The target is a GIY-YIG nuclease family protein from Lactococcus: MIDKKEAKSAYKLSKKVGAVVAYKNLETNERYIDIAPDLAGVKNRFEFAKKTGIGLPYAIEKAAKTADFELEVLEELEKDELQTIKEFKDDLKTLKEIWLEKL

The starting design is a 94-residue minibinder: MSEEERREIAEARERAEKQIRLLLRKARRLRGERRRRIAGAIDILKAGVEQKDPEFVREFEEWLREQLKEGPPDDIDPEAIYDFLLGLYRRRNQ

Here is the predicted structure of the unmutated complex.
């Protein structure tokens, strides 16, 4: 379904989508939970970091030299068009706090 | 599924996103059990949306509108939100 897939991809790219993500250490199963105001961006940066070692959160940089990490998307959140970036980050921070309380 | 049904589902999803943001802003000012009630309400709301039930979302929106006539969102009891959504979800999934 080429038209549906293309339309769905274009729609996602036109809307700003953030997320609460986890960088999971595959050796220890520990998760570093963080917000990602640009979900597509963090996915790209993580794939680049896996190849180069550059661009991971400071909190996991040392461990990532000797352990493999996986990026998990815990929950997505769409930004409203009228929301400021600051307001959107605040929503993501609250969502992250909720996740930290559940984990 | 008809084109009208697909449109209604998409519109309900958009409304639910607004409701989730309102609930998140309320949870920001809460701690402990009251925050856990709002977190649970968000989970129920998302579950209802995943079932592609536009009426579920519209009924919650109507209930919210009635509550907001009495005061701002911050005044709505987290337990009341949770209980309404849970009850609504159960009724629509019998």
């Amino acid at each position: 379904m080429i038209d549906k897939k293309e339309a769905k991809s274009a729609y996602k790219l036109s809307k700003k989508v953030g997320a609460v993500v986890a960088y999971k250490n595959l050796e220890t199963n520990e998760r570093y939970i963080d917000i990602a105001p640009d979900l597509a961006g963090v996915k790209n940066r993580f794939e680049f970091a896996k190849k180069t070692g550059i661009g991971l959160p400071y909190a996991i940089e040392k461990a990532a030299k000797t352990a493999d990490f996986e990026l998990e998307v815990l929950e997505e959140l769409e930004k409203d068009e009228l929301q400021t970036i600051k307001e959107f980050k605040d929503d993501l921070k609250t969502l992250k706090e909720i996740w930290l309380e559940k984990l | 599924m008809s084109e009208e049904e697909r449109r209604e589902i998409a519109e309900a999803r958009e409304r639910a996103e607004k409701q989730i943001r309102l609930l998140l802003r309320k949870a920001r000012r809460l701690r402990g059990e009251r925050r856990r009630r709002i977190a649970g309400a968000i989970d129920i709301l998302k579950a209802g949306v995943e079932q592609k039930d536009p009426e579920f979302v519209r009924e919650f929106e109507e209930w919210l509108r009635e509550q907001l006539k009495e005061g701002p969102p911050d005044d709505i009891d987290p337990e009341a939100i949770y209980d309404f959504l849970l009850g609504l979800y159960r009724r629509r999934n019998q």

All structures and outcomes described here are computed predictions, and none has been measured.

Problem. K46, in the binder's second helix, rests against target E75 and forms a salt bridge with it. What does K46N do?

Solution. It brings a predicted loss, so the starting sequence remains the working design. The variant cannot be placed on the target with confidence, which leaves its contacts unknown. Asparagine is short and neutral, and probably cannot replace lysine's reach toward the acidic E75.

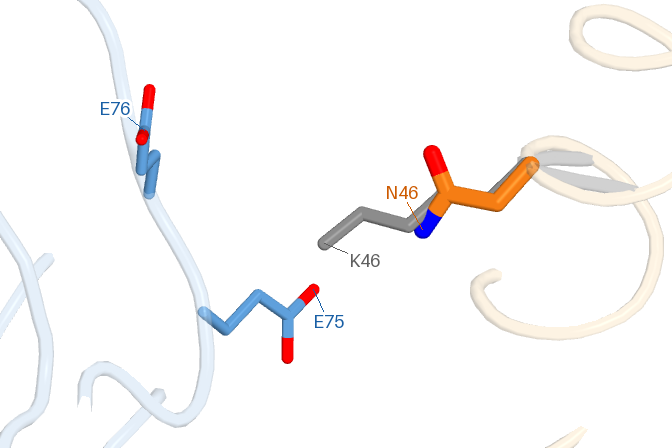
K46N is overlaid on the earlier pose, with the old side chain in gray, the new one in orange and target E75 and E76 in blue. The close-ups each come from a single predicted structure, whose polar contacts are dashed; the description keeps to bonds found in a majority of the models.

Problem. L24, in the binder's first helix, nestles against target L77 and L95. How does L24Y fare?

Solution. The prediction is a loss, and leucine stays. No reliable pose emerges. The target's leucines offer a nonpolar patch that plausibly suits a compact aliphatic side chain better than a bulky ring tipped with a hydroxyl.

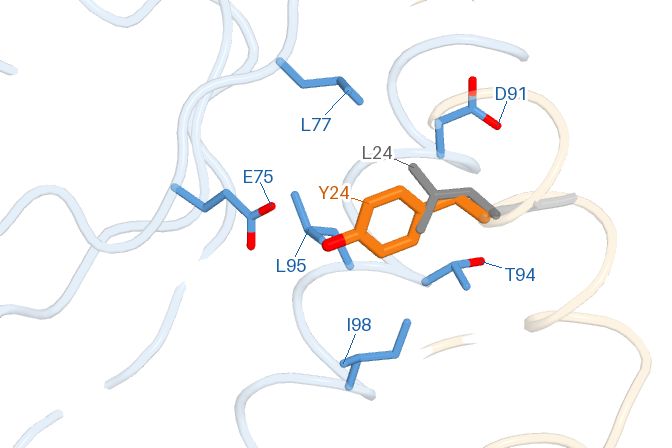
L24Y is laid onto the earlier pose, among target residues including L77, D91, L95 and I98.

Problem. Binder R21, in the first helix, lies against target D80, pairs with its charge and hydrogen-bonds to the backbone of target E78. What follows from R21N?

Solution. A predicted loss follows, and the substitution is dropped. The variant's placement is uncertain. Arginine's long, charged side chain can serve a carboxylate and a backbone at once, a double role that asparagine is unlikely to fill.

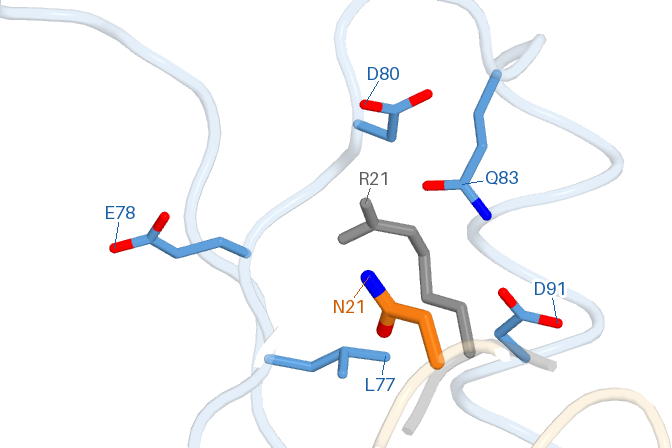
R21N is shown with target L77, E78, D80, Q83 and D91.

Problem. Farther along that helix, binder R28 leans on target D90 and makes a salt bridge to it. What happens with R28N?

Solution. This step gives a predicted loss, so R28 is retained. The complex is too uncertain to read for new contacts, but removing a positive charge beside an acidic stretch of target helix is a likely cause.

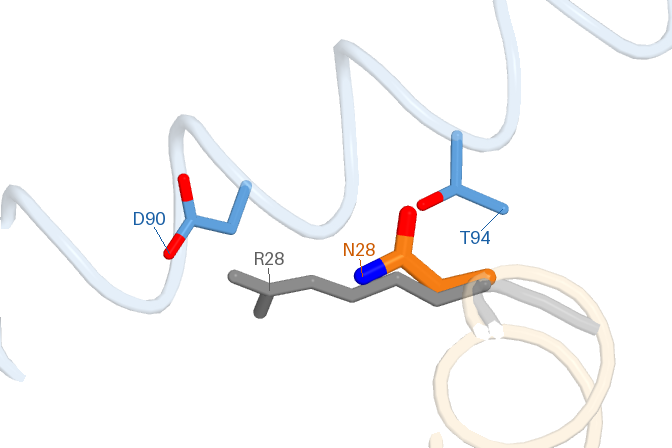
R28N is superimposed on the earlier pose near target D90 and T94.

Problem. Binder A27, also in the first helix, only grazes target T94 and I98. What is the effect of A27L?

Solution. The effect is a predicted loss, and alanine is kept. There is no dependable pose to inspect. The space against the target helix may be too tight for leucine, so that extra bulk crowds the interface.

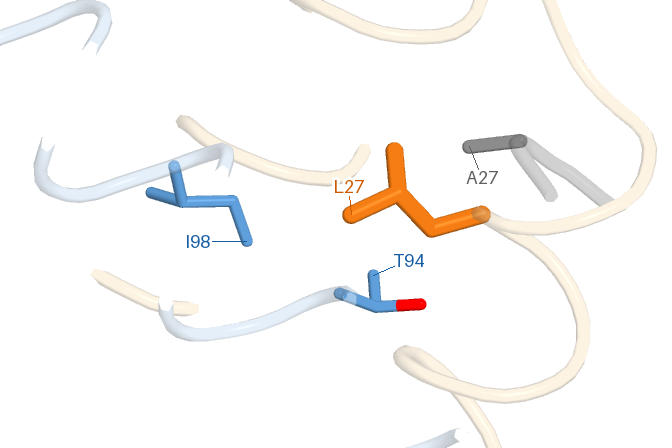
A27L appears beside target T94 and I98.

Problem. I42, in the binder's second helix, has no consistent contact with the target. How does I42K turn out?

Solution. It ends in a predicted loss and is set aside. The variant's position is unresolved, and target contacts do not explain the result. One possibility is that isoleucine supports the binder's own hydrophobic packing, which a charged lysine would disturb.

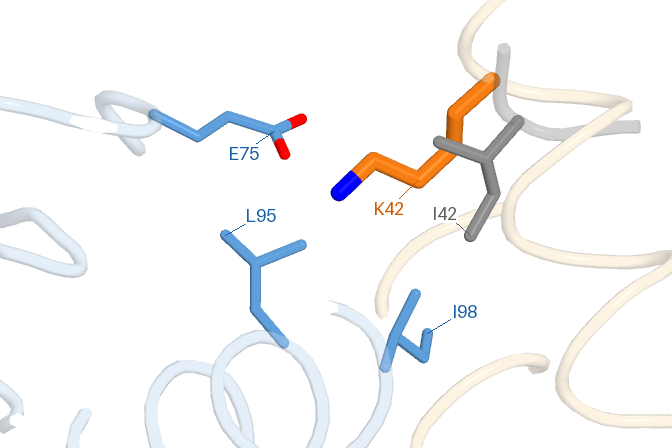
I42K is overlaid on the earlier pose with target E75, L95 and I98.

Problem. From the second helix, binder R35 forms salt bridges with target E97 and E101. What comes of R35N?

Solution. A loss is predicted, leaving the working design unchanged. No trustworthy arrangement of the chains results. The two glutamates sit about a helical turn apart, and a short, neutral amide presumably cannot engage them as arginine does.

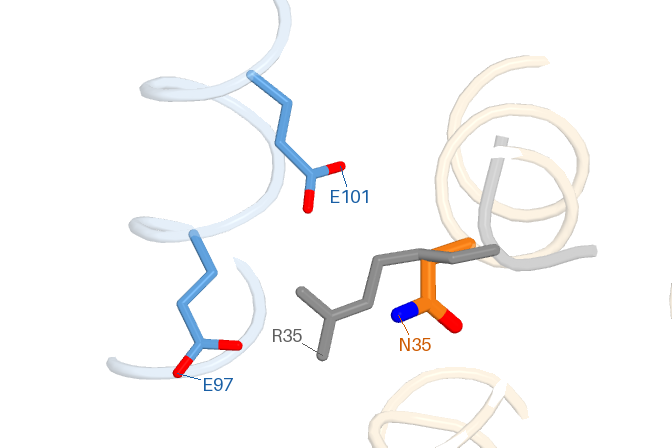
R35N is laid onto the earlier pose beside target E97 and E101.

Problem. Binder K46 still lies against target E75, joined to it by a salt bridge. What does K46R do?

Solution. It produces a large predicted gain and enters the working design. R46 keeps the packing and salt bridge with E75 and adds a hydrogen bond to the backbone of target E76. Elsewhere, binder E11 gains a salt bridge to target K8, and binder R35 now touches target I98. The likely advantage is arginine's broad guanidinium group, which preserves the positive charge while offering hydrogen bonds in several directions along the target strand.

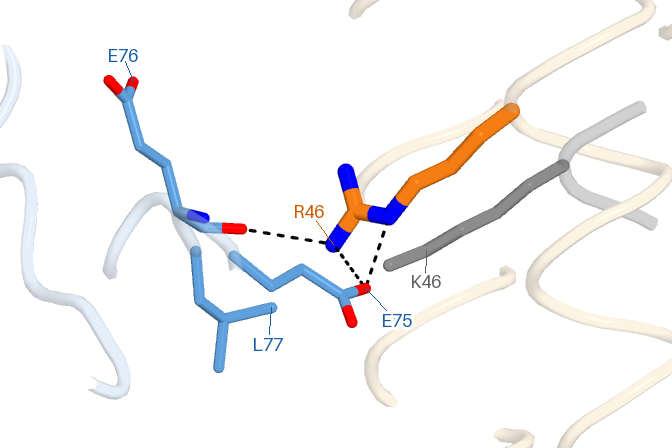
K46R is shown with target E75, E76 and L77.

Problem. In this working design, binder R35 pairs with target E97 and E101 and rests on target I98. How does R35Y fare?

Solution. The predicted loss is large, and arginine stays. The pose becomes unreliable. Tyrosine could offer nonpolar surface to I98 but cannot form salt bridges, so this result and R35N together suggest that the position needs positive charge.

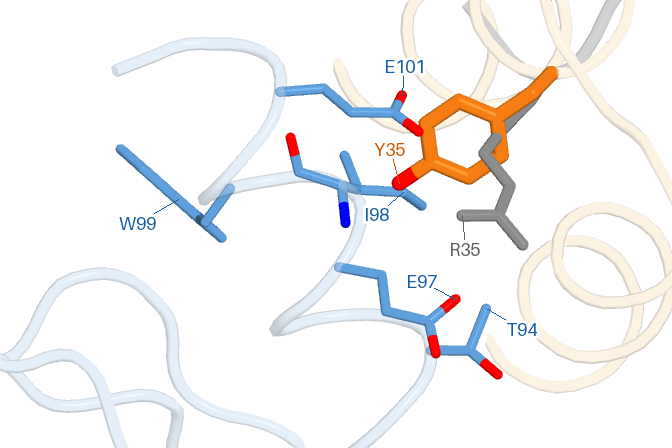
R35Y is overlaid on the earlier pose, among target residues including E97, I98 and E101.

Problem. D74 sits in a binder loop without lasting target contact. What is the effect of D74G?

Solution. The prediction is essentially unchanged, and the substitution is not carried forward. Glycine likewise makes no regular contact. The salt bridge from binder E11 to target K8 disappears, which suggests that this pairing contributes little.

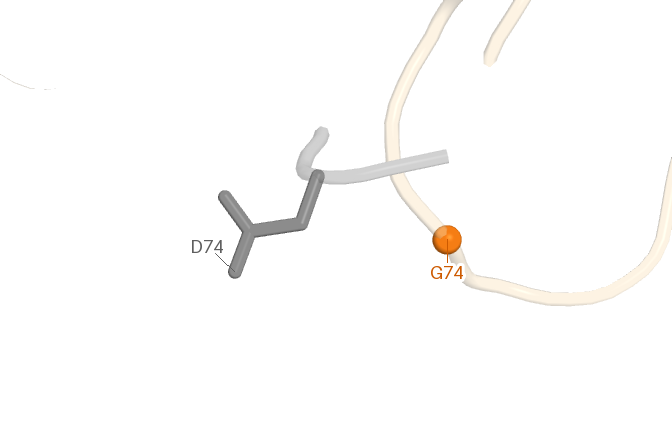
D74G is shown with the old binder laid onto the new pose and no target residue close enough to draw.

Problem. Binder R36, in the second helix, has no stable partner on the target. What happens with R36L?

Solution. The step yields a predicted loss, so R36 remains. Leucine just brushes target E101, and binder E11 loses its bridge to target K8, although D74G shed that bridge without evident cost. The contacts give no clear explanation, but less positive charge near the target's glutamates may matter.

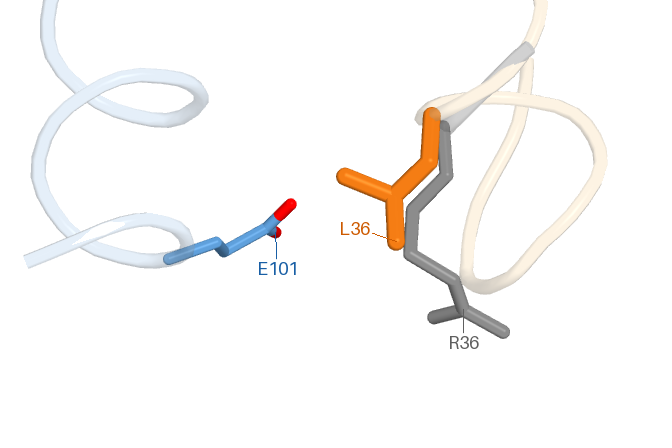
R36L appears beside target E101.

Problem. Binder R13, in the first helix, forms a salt bridge with target E78 while sitting near the like charge of target K12. How does R13A turn out?

Solution. It registers as a predicted loss and is discarded. Alanine makes no persistent contact with the target. Both the attraction and the repulsion are removed, and the attraction to E78 seems to be worth more.

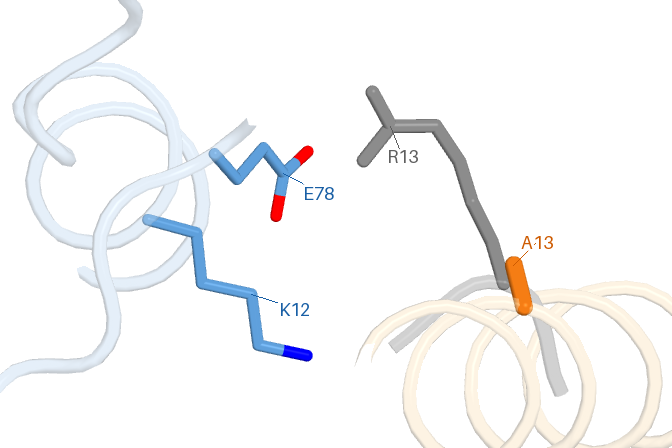
R13A is shown with target K12 and E78.

Problem. Binder R21 still packs against target D80, with a salt bridge to it and a hydrogen bond to the target's E78 backbone. What follows from R21Y?

Solution. A large loss is predicted, and R21 is retained. The variant has no well-defined placement. Since both a small amide and a large aromatic ring fall short here, arginine's charge and hydrogen-bonding geometry probably count for more than size alone.

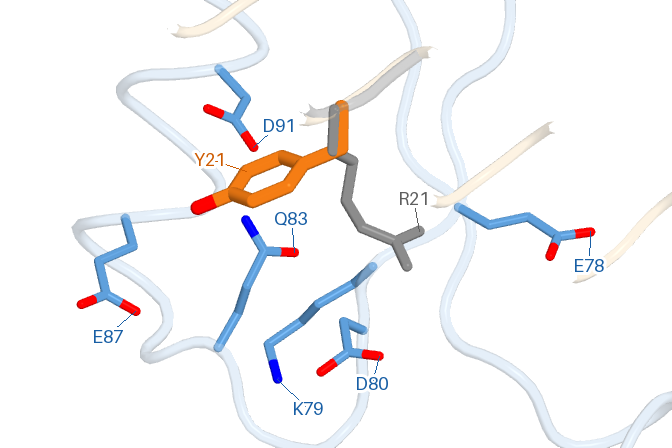
R21Y is superimposed on the earlier pose, among target residues including E78, K79, D80 and Q83.

Problem. In the second helix, binder D43 makes a salt bridge with target K102 and lies near the similarly charged target E75. What comes of D43V?

Solution. The result is a large predicted loss, so aspartate stays. New contacts cannot be assigned with confidence. Valine would relieve the repulsion, but it gives up the pairing with K102, and its branched side chain is a modest helix former. Either drawback could contribute.

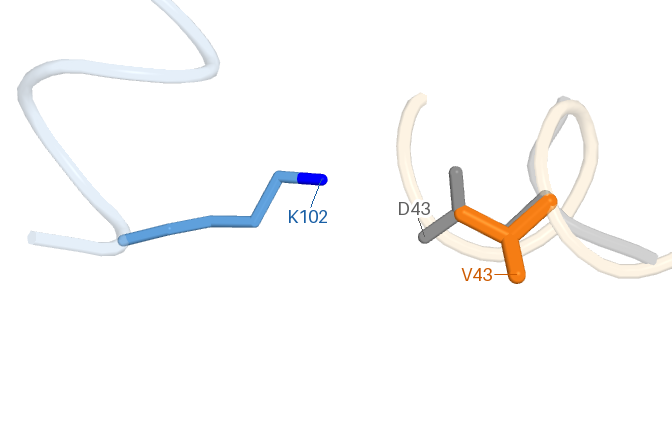
D43V is laid onto the earlier pose beside target K102.

Problem. Binder R29, in the loop after the first helix, makes no sustained target contact. What does R29P do?

Solution. It gives a predicted gain and joins K46R in the working design. Proline has no regular target partner either, and the bridge from binder E11 to target K8 is lost, so the contacts do not account for the gain. Proline may stiffen the turn and help position the two helices that face the target.

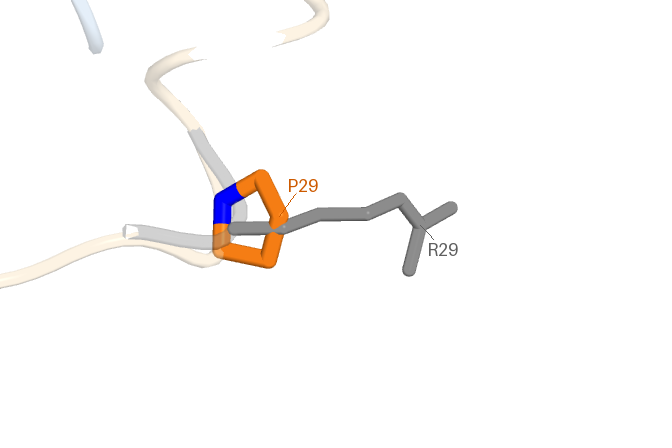
R29P is shown with no target residue near enough to draw.

Problem. Binder R46 lies along target E75, forms a salt bridge with it and hydrogen-bonds to the target's E76 backbone. How does R46P fare?

Solution. It suffers a large predicted loss and is rejected. No credible pose is found. Proline can supply neither of arginine's polar interactions, and within a helix it probably distorts the backbone as well.

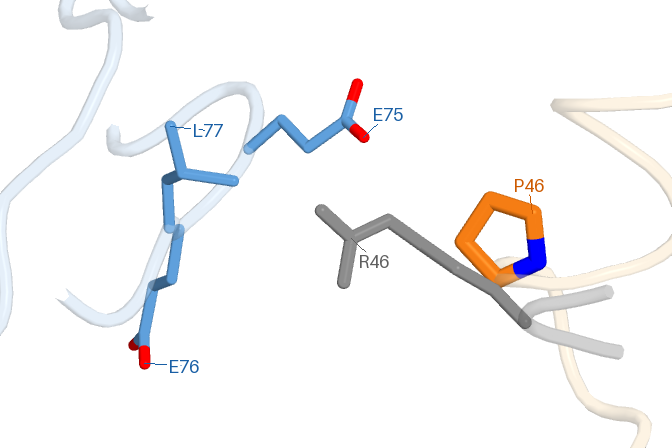
R46P is overlaid on the earlier pose with target E75, E76 and L77.

The best design overall carries R29P and K46R, with a confidently modelled interface and a large predicted gain over the start.

Its sequence is: MSEEERREIAEARERAEKQIRLLLRKARPLRGERRRRIAGAIDILRAGVEQKDPEFVREFEEWLREQLKEGPPDDIDPEAIYDFLLGLYRRRNQ

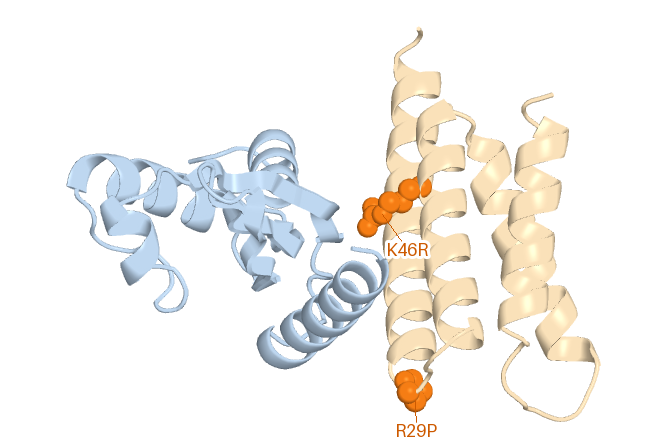
The whole final complex is shown with the target in pale blue, the binder in pale orange and the side chains changed by R29P and K46R as orange spheres.

Against this target, the predictions favor a small nonpolar center surrounded by long, positively charged side chains. Arginine is the preferred residue among those tried at binder position 46, for target E75 and the E76 backbone; at 21, for target D80 and the E78 backbone; and at 35, for target E97, E101 and I98. Binder R13 is also worth keeping for target E78, as is binder R28, which in the final model rests on target D90 and pairs with target D91. Opposite target K102, the predictions favor an acidic residue at binder position 43.

At the center, binder L24 meets target L77, D91 and L95, and the untested binder A39 meets target I98. Binder position 27 appears best kept small and 42 hydrophobic, while proline is favored in the loop at 29. The predictions argue against extra bulk at 24 or 27, proline in the helix at 46, and neutral replacements for R36 or the salt-bridging residues above, even when a like charge lies nearby.